The target was a cation transporter from Shewanella. The site was a mostly helical surface near the C-terminal end of the sequence used, with a few loop residues alongside it.

Target sequence: MNKLEKLRELTEHILVAHHVPGRIRFKLKSHLPDNLNLKGFKHTQQLLRFMESIPGVKSIRPNMLARSCVVEYDTKVLSASLWESLLKAEDKPNVIALLDEVEQHFQWFKMQNT

Starting nanobody (VHH): DVQLVESGGGLVQPGGSLRLSCAASGFTFSSYSMGWFRQAPGKEREFIGAIARITGVTYYAVSEKGRFTISRDNSKNTLYLQMNSLRPEDTAVYYCAAIKGLTPPLRESDVDYWGQGTLVTVSS

The predicted pose of the binder on its target:
Amino acid sequence: MNKLEKLRELTEHILVAHHVPGRIRFKLKSHLPDNLNLKGFKHTQQLLRFMESIPGVKSIRPNMLARSCVVEYDTKVLSASLWESLLKAEDKPNVIALLDEVEQHFQWFKMQNT
Amino acid sequence: DVQLVESGGGLVQPGGSLRLSCAASGFTFSSYSMGWFRQAPGKEREFIGAIARITGVTYYAVSEKGRFTISRDNSKNTLYLQMNSLRPEDTAVYYCAAIKGLTPPLRESDVDYWGQGTLVTVSS
């Protein structure tokens, strides 16, 4: 399954409850299927550290009781329109490039935290 | 007619600072990740650091230990390298590079376009 197909499967299980430039709230509609594997993370805290290490991500605030998460971001680094294209899993060059960069960033994150 | 033209090299004393610029033309600068490599006399060209196209994340070779800072200005088609606390071991030709992807470890084979290089000499 390629990165865009994985993104599309993930977006079937989430709902954008609220999005304004610089702040987005996600809610989980259902449990994530096993094939959306986050194997590179041993703990939820490691995933949060990874996500917060991306320039432009200011904070990530999960609420486990509400099954929701609020992400605050710098619109000068990650535009609201890029976020919207990502959430729709649009087959666009900049969406594909962002997915590639996130995967590449994960490889660097692993090297630096070993 | 792709061109990457480095400038700002020269002679500097140990402990000094130097800021390199790389002016890009002949391609869409904002569609490339960009990086810096260097080659000391008698050595292979080595990766210094890079800055990602979309996210702007920077990555550095471990050996520089926070002395170098990479930035870019897409409105000026320019890549920068700020070098602080320079040592004689930093003496090298410094090359600007346009890079396809940033999967570590970065090698010369990941570079689509090279600059001509600018010489940095660190000597008392």

Numbering runs sequentially along each chain, with no antibody scheme applied. The helical part of the target's site comprised N94, A97, L98, E101, Q104, H105, Q107, W108 and M111, and its loops added P55, V77 and L78. All structures and binding effects here were computed, not observed in an experiment. Each mutant was made from the best design so far, the incumbent, and compared with it.

The first mutant changed Y to G at position 59, in CDR2, where the tyrosine hydrogen-bonded to the target's H105 and lay against both that histidine and W108. It ranked far worse, and the model could not place it reliably on the target. Glycine has no side chain, so the likely cost was the loss of both aromatic packing and a polar group.

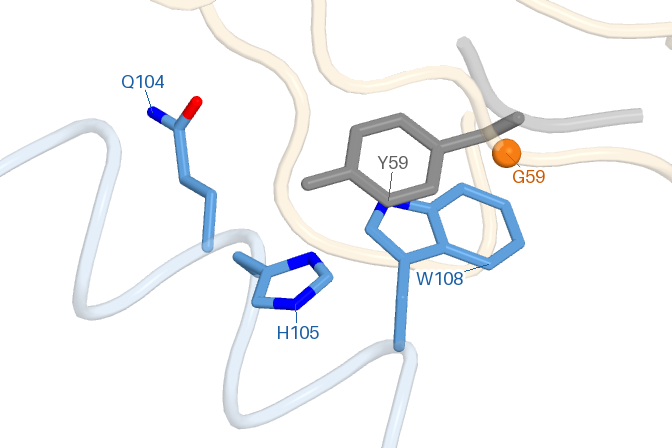
Y to G at position 59, with the old side chain in gray, the new residue in orange and target Q104, H105 and W108 in blue. Only one of the repeated predictions is pictured each time, with dashes for its possible hydrogen bonds; the description keeps to bonds found in a majority of the models.

Next came I to D at position 54 together with P to L at position 104. The isoleucine touched target A97, L98 and E101, with a backbone hydrogen bond to the last, while the CDR3 proline rested on target Q107, W108 and M111. By the model, this mutant was far less likely to bind. No dependable complex emerged. A carboxylate on a greasy patch beside a glutamate looked unfavorable, but either swap could have been responsible.

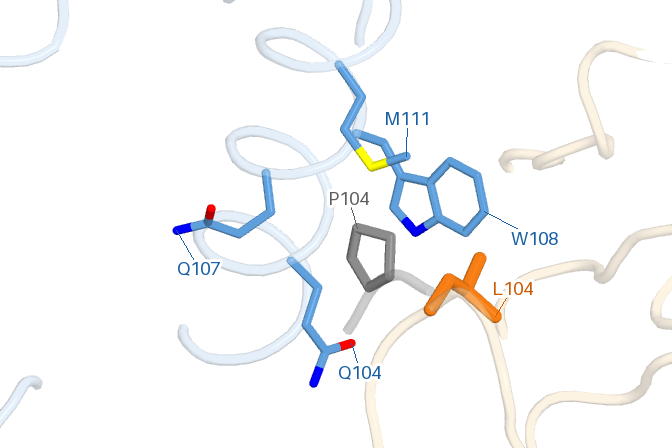
P to L at position 104, laid onto the incumbent's pose beside target Q104, Q107, W108 and M111.

Y to N at position 59 and P to Y at position 104 replaced the tyrosine lying against target H105 and W108 and the proline against target Q107, W108 and M111. The pair ranked lower. The asparagine kept only target W108, and the new tyrosine only M111. Binder F47 also left the tryptophan, and binder L102 lost its backbone hydrogen bonds. New contacts, from binder A52 to target E101 and binder V57 to target I54, apparently did not make up for the loosening around the tryptophan.

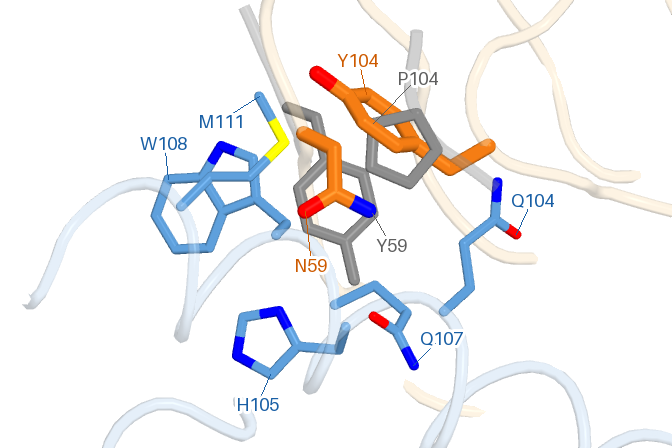
Y to N at position 59 and P to Y at position 104, with target H105, Q107, W108 and M111.

The threonine replaced in T to N at position 55 sat against target E101, hydrogen-bonding to it through both backbone and side chain. The swap was predicted to diminish binding sharply and left the pose uncertain. Asparagine can donate hydrogen bonds too, but its amide lies farther from the backbone, so it probably could not reproduce the hydroxyl's geometry.

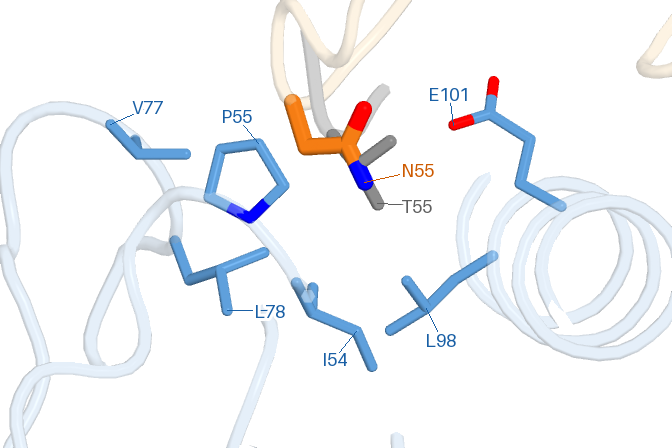
T to N at position 55, overlaid on the incumbent's pose near target P55, V77, L78, L98 and E101.

Another mutant combined R to H at position 53 with L to V at position 106. The arginine made a backbone hydrogen bond to target E101, and the leucine leaned on target W108. The ranking was about the same, so neither swap was kept. Histidine preserved the backbone bond, while the shorter valine only grazed the tryptophan, suggesting that neither original side chain was essential.

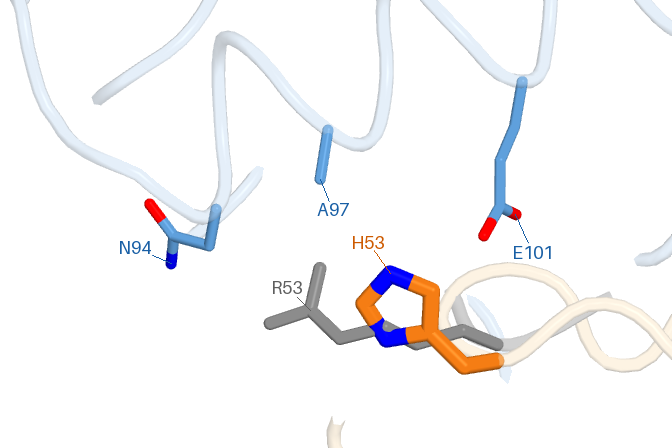
R to H at position 53, with target N94, A97 and E101.

G to Y at position 101 put a ring on a CDR3 residue that had only brushed target Q104. Predicted binding was essentially unchanged. The tyrosine made the same marginal contact, and although binder L102 now settled against target W108, that brought no evident benefit.

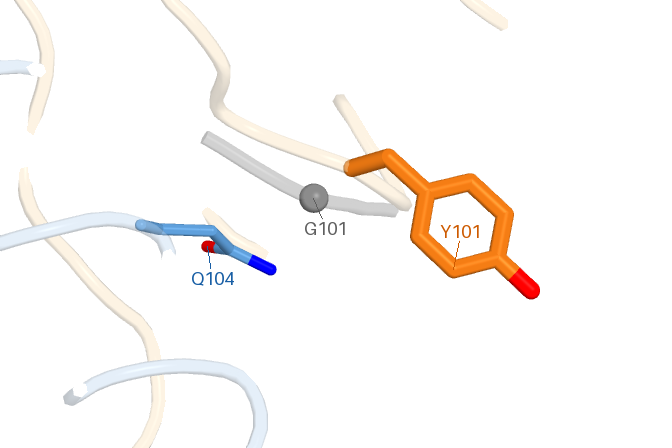
G to Y at position 101, beside target Q104.

I to V at position 54 shortened the side chain that met target A97, L98 and E101. This mutant ranked about level with the incumbent and was set aside. Valine lost the contact with target L98 but kept the others, including the backbone hydrogen bond, so a slightly smaller hydrophobic residue seemed adequate.

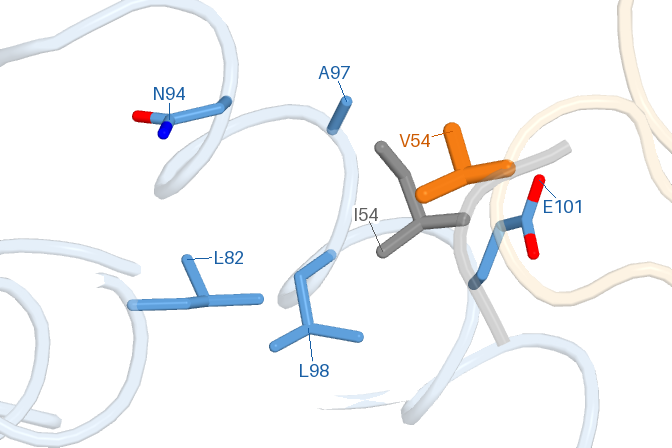
I to V at position 54, with target L82, N94, A97, L98 and E101.

With L to D at position 102, the swap fell on a residue that formed backbone hydrogen bonds to target Q104 and W108. It ranked far lower, with no trustworthy pose. Those bonds alone did not explain this, since aspartate has the same backbone. A negative charge near target D100 and E101 may have been repelled, or the loop may have changed shape.

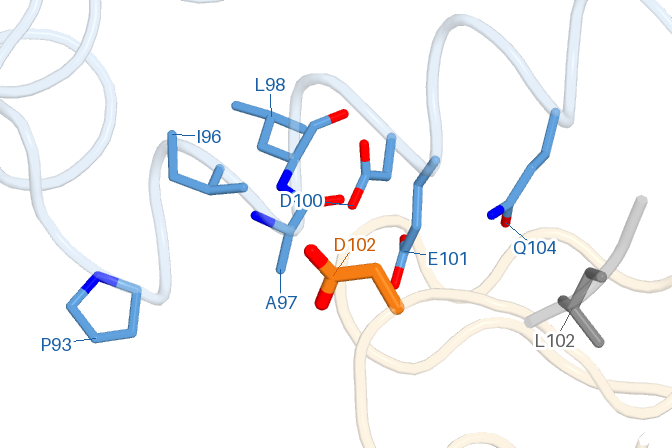
L to D at position 102, placed on the incumbent's pose near target A97, D100, E101 and Q104.

G to P at position 56 altered a CDR2 residue with no consistent target contact. The model judged this mutant much less likely to bind and found no settled arrangement for it. Glycine permits backbone angles that proline cannot adopt, so the swap plausibly distorted the turn that presented binder residues 53 to 55 to the target.

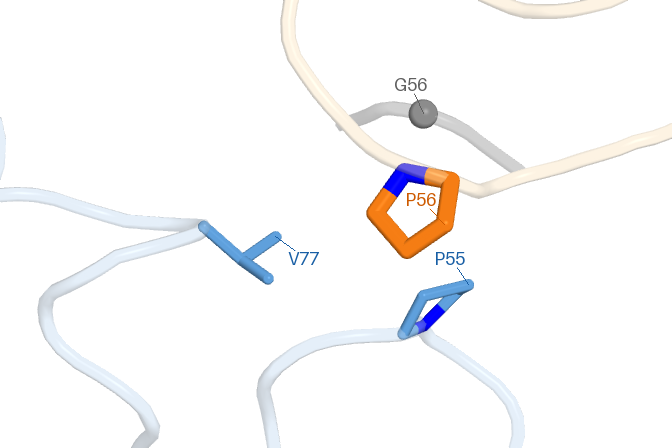
G to P at position 56, superimposed on the incumbent's pose with target P55 and V77.

The glycine that skimmed target Q104 was changed again, this time G to R at position 101. The ranking hardly moved. Arginine made only a glancing contact with that glutamine, as tyrosine had, suggesting that a side chain here had room but little to grip.

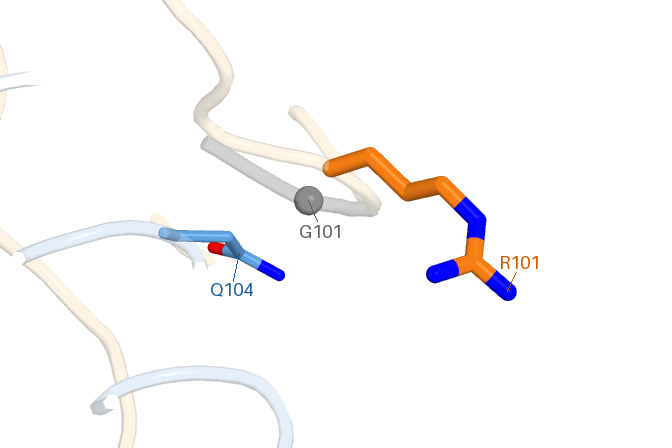
G to R at position 101, beside target Q104.

A to R at position 52 came with T to D at position 103. The alanine had been in faint contact with target E101, and the threonine with target Q104. Together the swaps ranked far worse and gave no reliable complex. Arginine might have crowded the interface, or aspartate might have disturbed CDR3, but the two effects could not be separated.

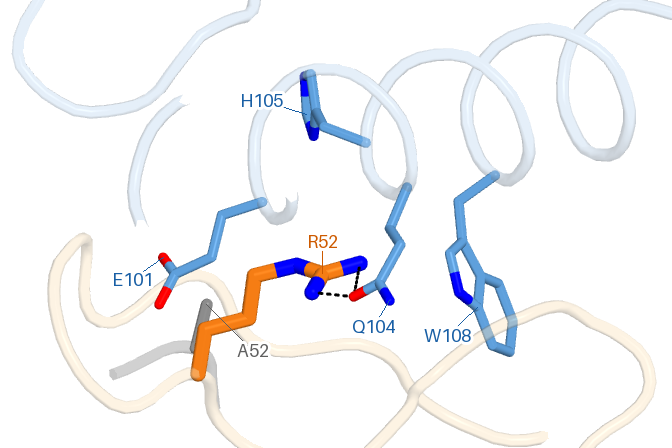
A to R at position 52, with target E101, Q104, H105 and W108.

A to V at position 52 and Y to W at position 59 enlarged both the alanine at the edge of target E101 and the tyrosine engaging target H105 and W108. This combination was predicted to diminish binding greatly, and its placement was unresolved. Tryptophan is aromatic but lacks tyrosine's hydroxyl, and valine adds a branch close to the backbone, so either could have spoiled a close fit.

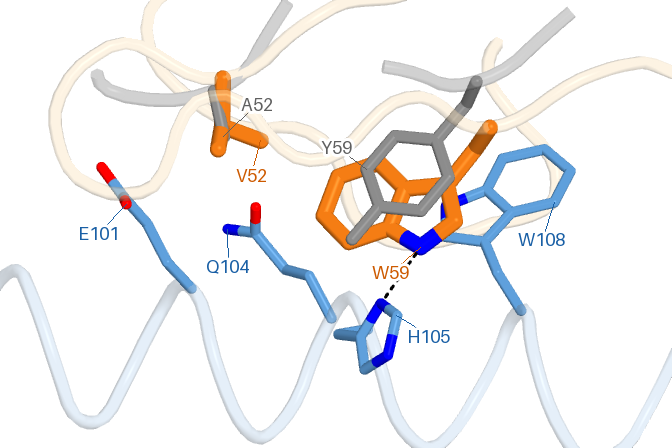
A to V at position 52 and Y to W at position 59, with target E101, Q104, H105 and W108.

The next mutant paired R to P at position 53 with I to L at position 54. Both old residues made backbone hydrogen bonds to target E101, and the isoleucine also nestled against target A97, L98 and E101. It ranked better and became the incumbent, carrying both swaps forward. Proline, which has no backbone NH, gave up its hydrogen bond and scarcely reached the glutamate. Leucine kept its own backbone bond and the packing on target A97 and L98, while binder A52 now pressed against target E101. Proline may have stiffened the loop in a useful shape, or leucine may have fitted the patch better; neither was tested alone.

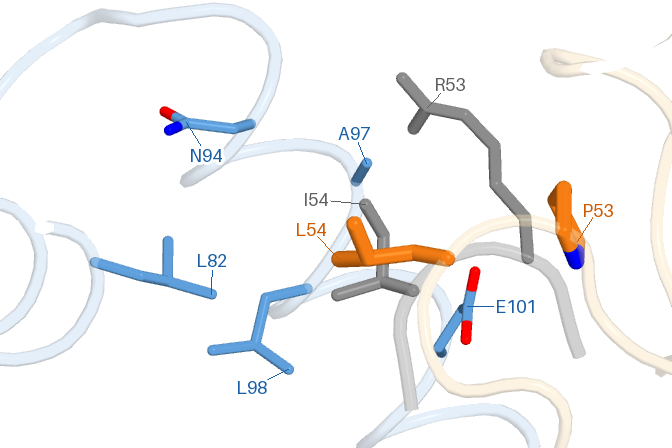
R to P at position 53 and I to L at position 54, with target L82, N94, A97, L98 and E101.

On that background, R to E at position 107 reversed the charge of a CDR3 residue with no lasting target contact. By the model, the mutant was about as likely to bind as the incumbent, and the arginine stayed. Glutamate did not engage the target either, which probably explained the indifference.

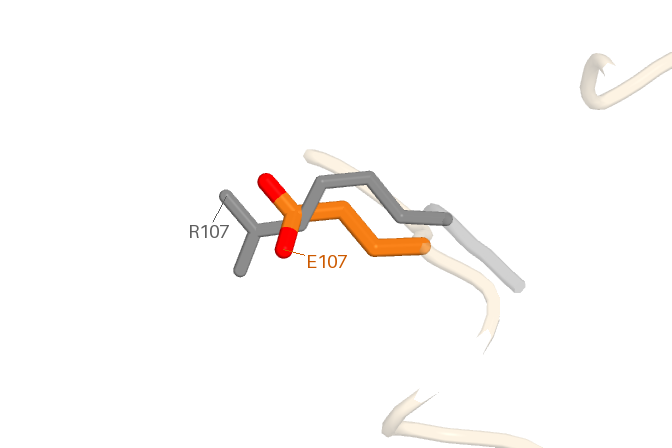
R to E at position 107, with no target residue near enough to be drawn.

T to H at position 55 replaced a threonine that now touched target P55 as well as E101 and still made its hydrogen bonds to the glutamate. The mutant ranked far lower and could not be positioned with confidence. Taken with the asparagine result, this suggested that polarity was not enough and that the spot suited a compact residue with a hydroxyl near the backbone.

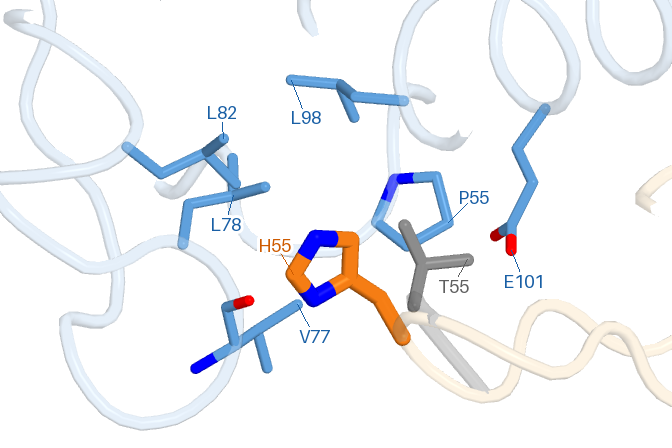
T to H at position 55, laid onto the incumbent's pose among target P55, V77, L78, L98 and E101.

V to G at position 57 removed a CDR2 side chain that rested on target P55. The swap was predicted to boost binding, and this mutant took over as the incumbent. Glycine hardly touched that proline, so the contacts did not account for the gain. Extra backbone freedom may have let the neighboring residues sit more comfortably.

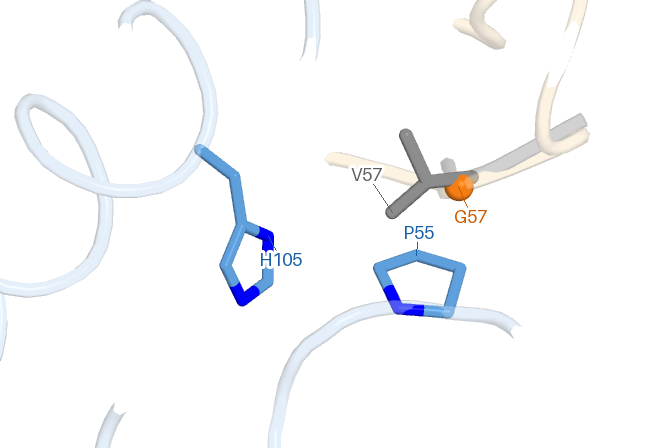
V to G at position 57, with target P55 and H105.

A to V at position 52 was then combined with Y to V at position 59. By now the alanine lay against target E101, while the tyrosine still held target H105 and W108. The mutant ranked far worse, without a convincing pose. Valine at 59 offered neither a ring nor a hydroxyl, and valine at 52 may have been too bulky, though that swap was never tried alone.

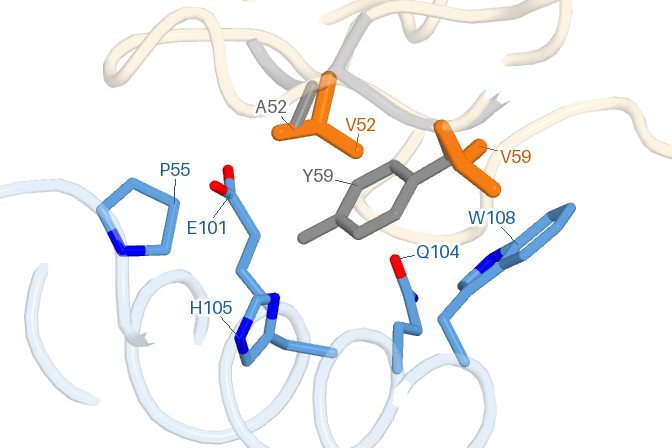
A to V at position 52 and Y to V at position 59, overlaid on the incumbent's pose with target P55, E101, Q104, H105 and W108.

The best design overall therefore carried R to P at position 53, I to L at position 54 and V to G at position 57, all in CDR2. It ranked far higher than the starting nanobody, and its interface was predicted with confidence.

Final sequence: DVQLVESGGGLVQPGGSLRLSCAASGFTFSSYSMGWFRQAPGKEREFIGAIAPLTGGTYYAVSEKGRFTISRDNSKNTLYLQMNSLRPEDTAVYYCAAIKGLTPPLRESDVDYWGQGTLVTVSS

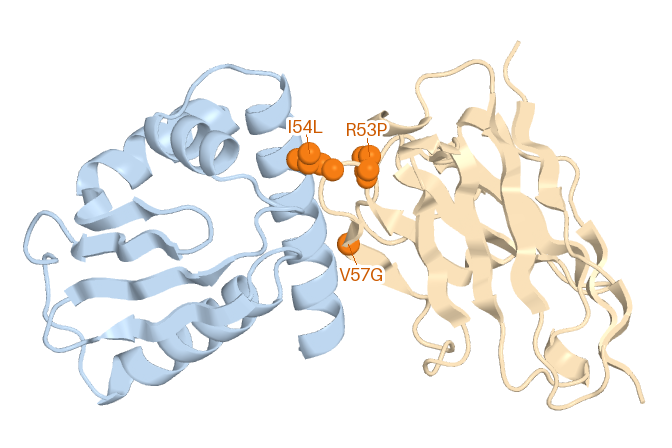
The whole final complex, with the target in pale blue, the binder in pale orange and the side chains that differ from the start as orange spheres.

The predictions favored a binder that held the target's E101 with CDR2 and surrounded its W108 with aromatic and aliphatic side chains. In the final model, binder A52 and P53 lay against the glutamate, while binder L54 and T55 hydrogen-bonded to it. Position 54 suited an aliphatic residue facing target A97 and L98, and position 55 preferred threonine to the larger polar residues tried. Glycine was favored at 56 and 57, probably for the sake of loop shape.

Farther along the helix, binder Y59 bridged target H105 and W108, and every mutant lacking it ranked lower. The binder's framework F47 and CDR3 P104 and L106 completed the packing around the tryptophan, and its L102 supplied backbone hydrogen bonds to target Q104 and W108. Binder positions 101 and 107 tolerated the swaps tried without gaining from them. For this target, the predictions favored keeping Y59 and T55 and avoiding proline at 56 or aspartate at 102. More tentatively, since the evidence came from paired swaps, they also argued against extra bulk at 52, aspartate at 54 or 103, and replacing the proline at 104.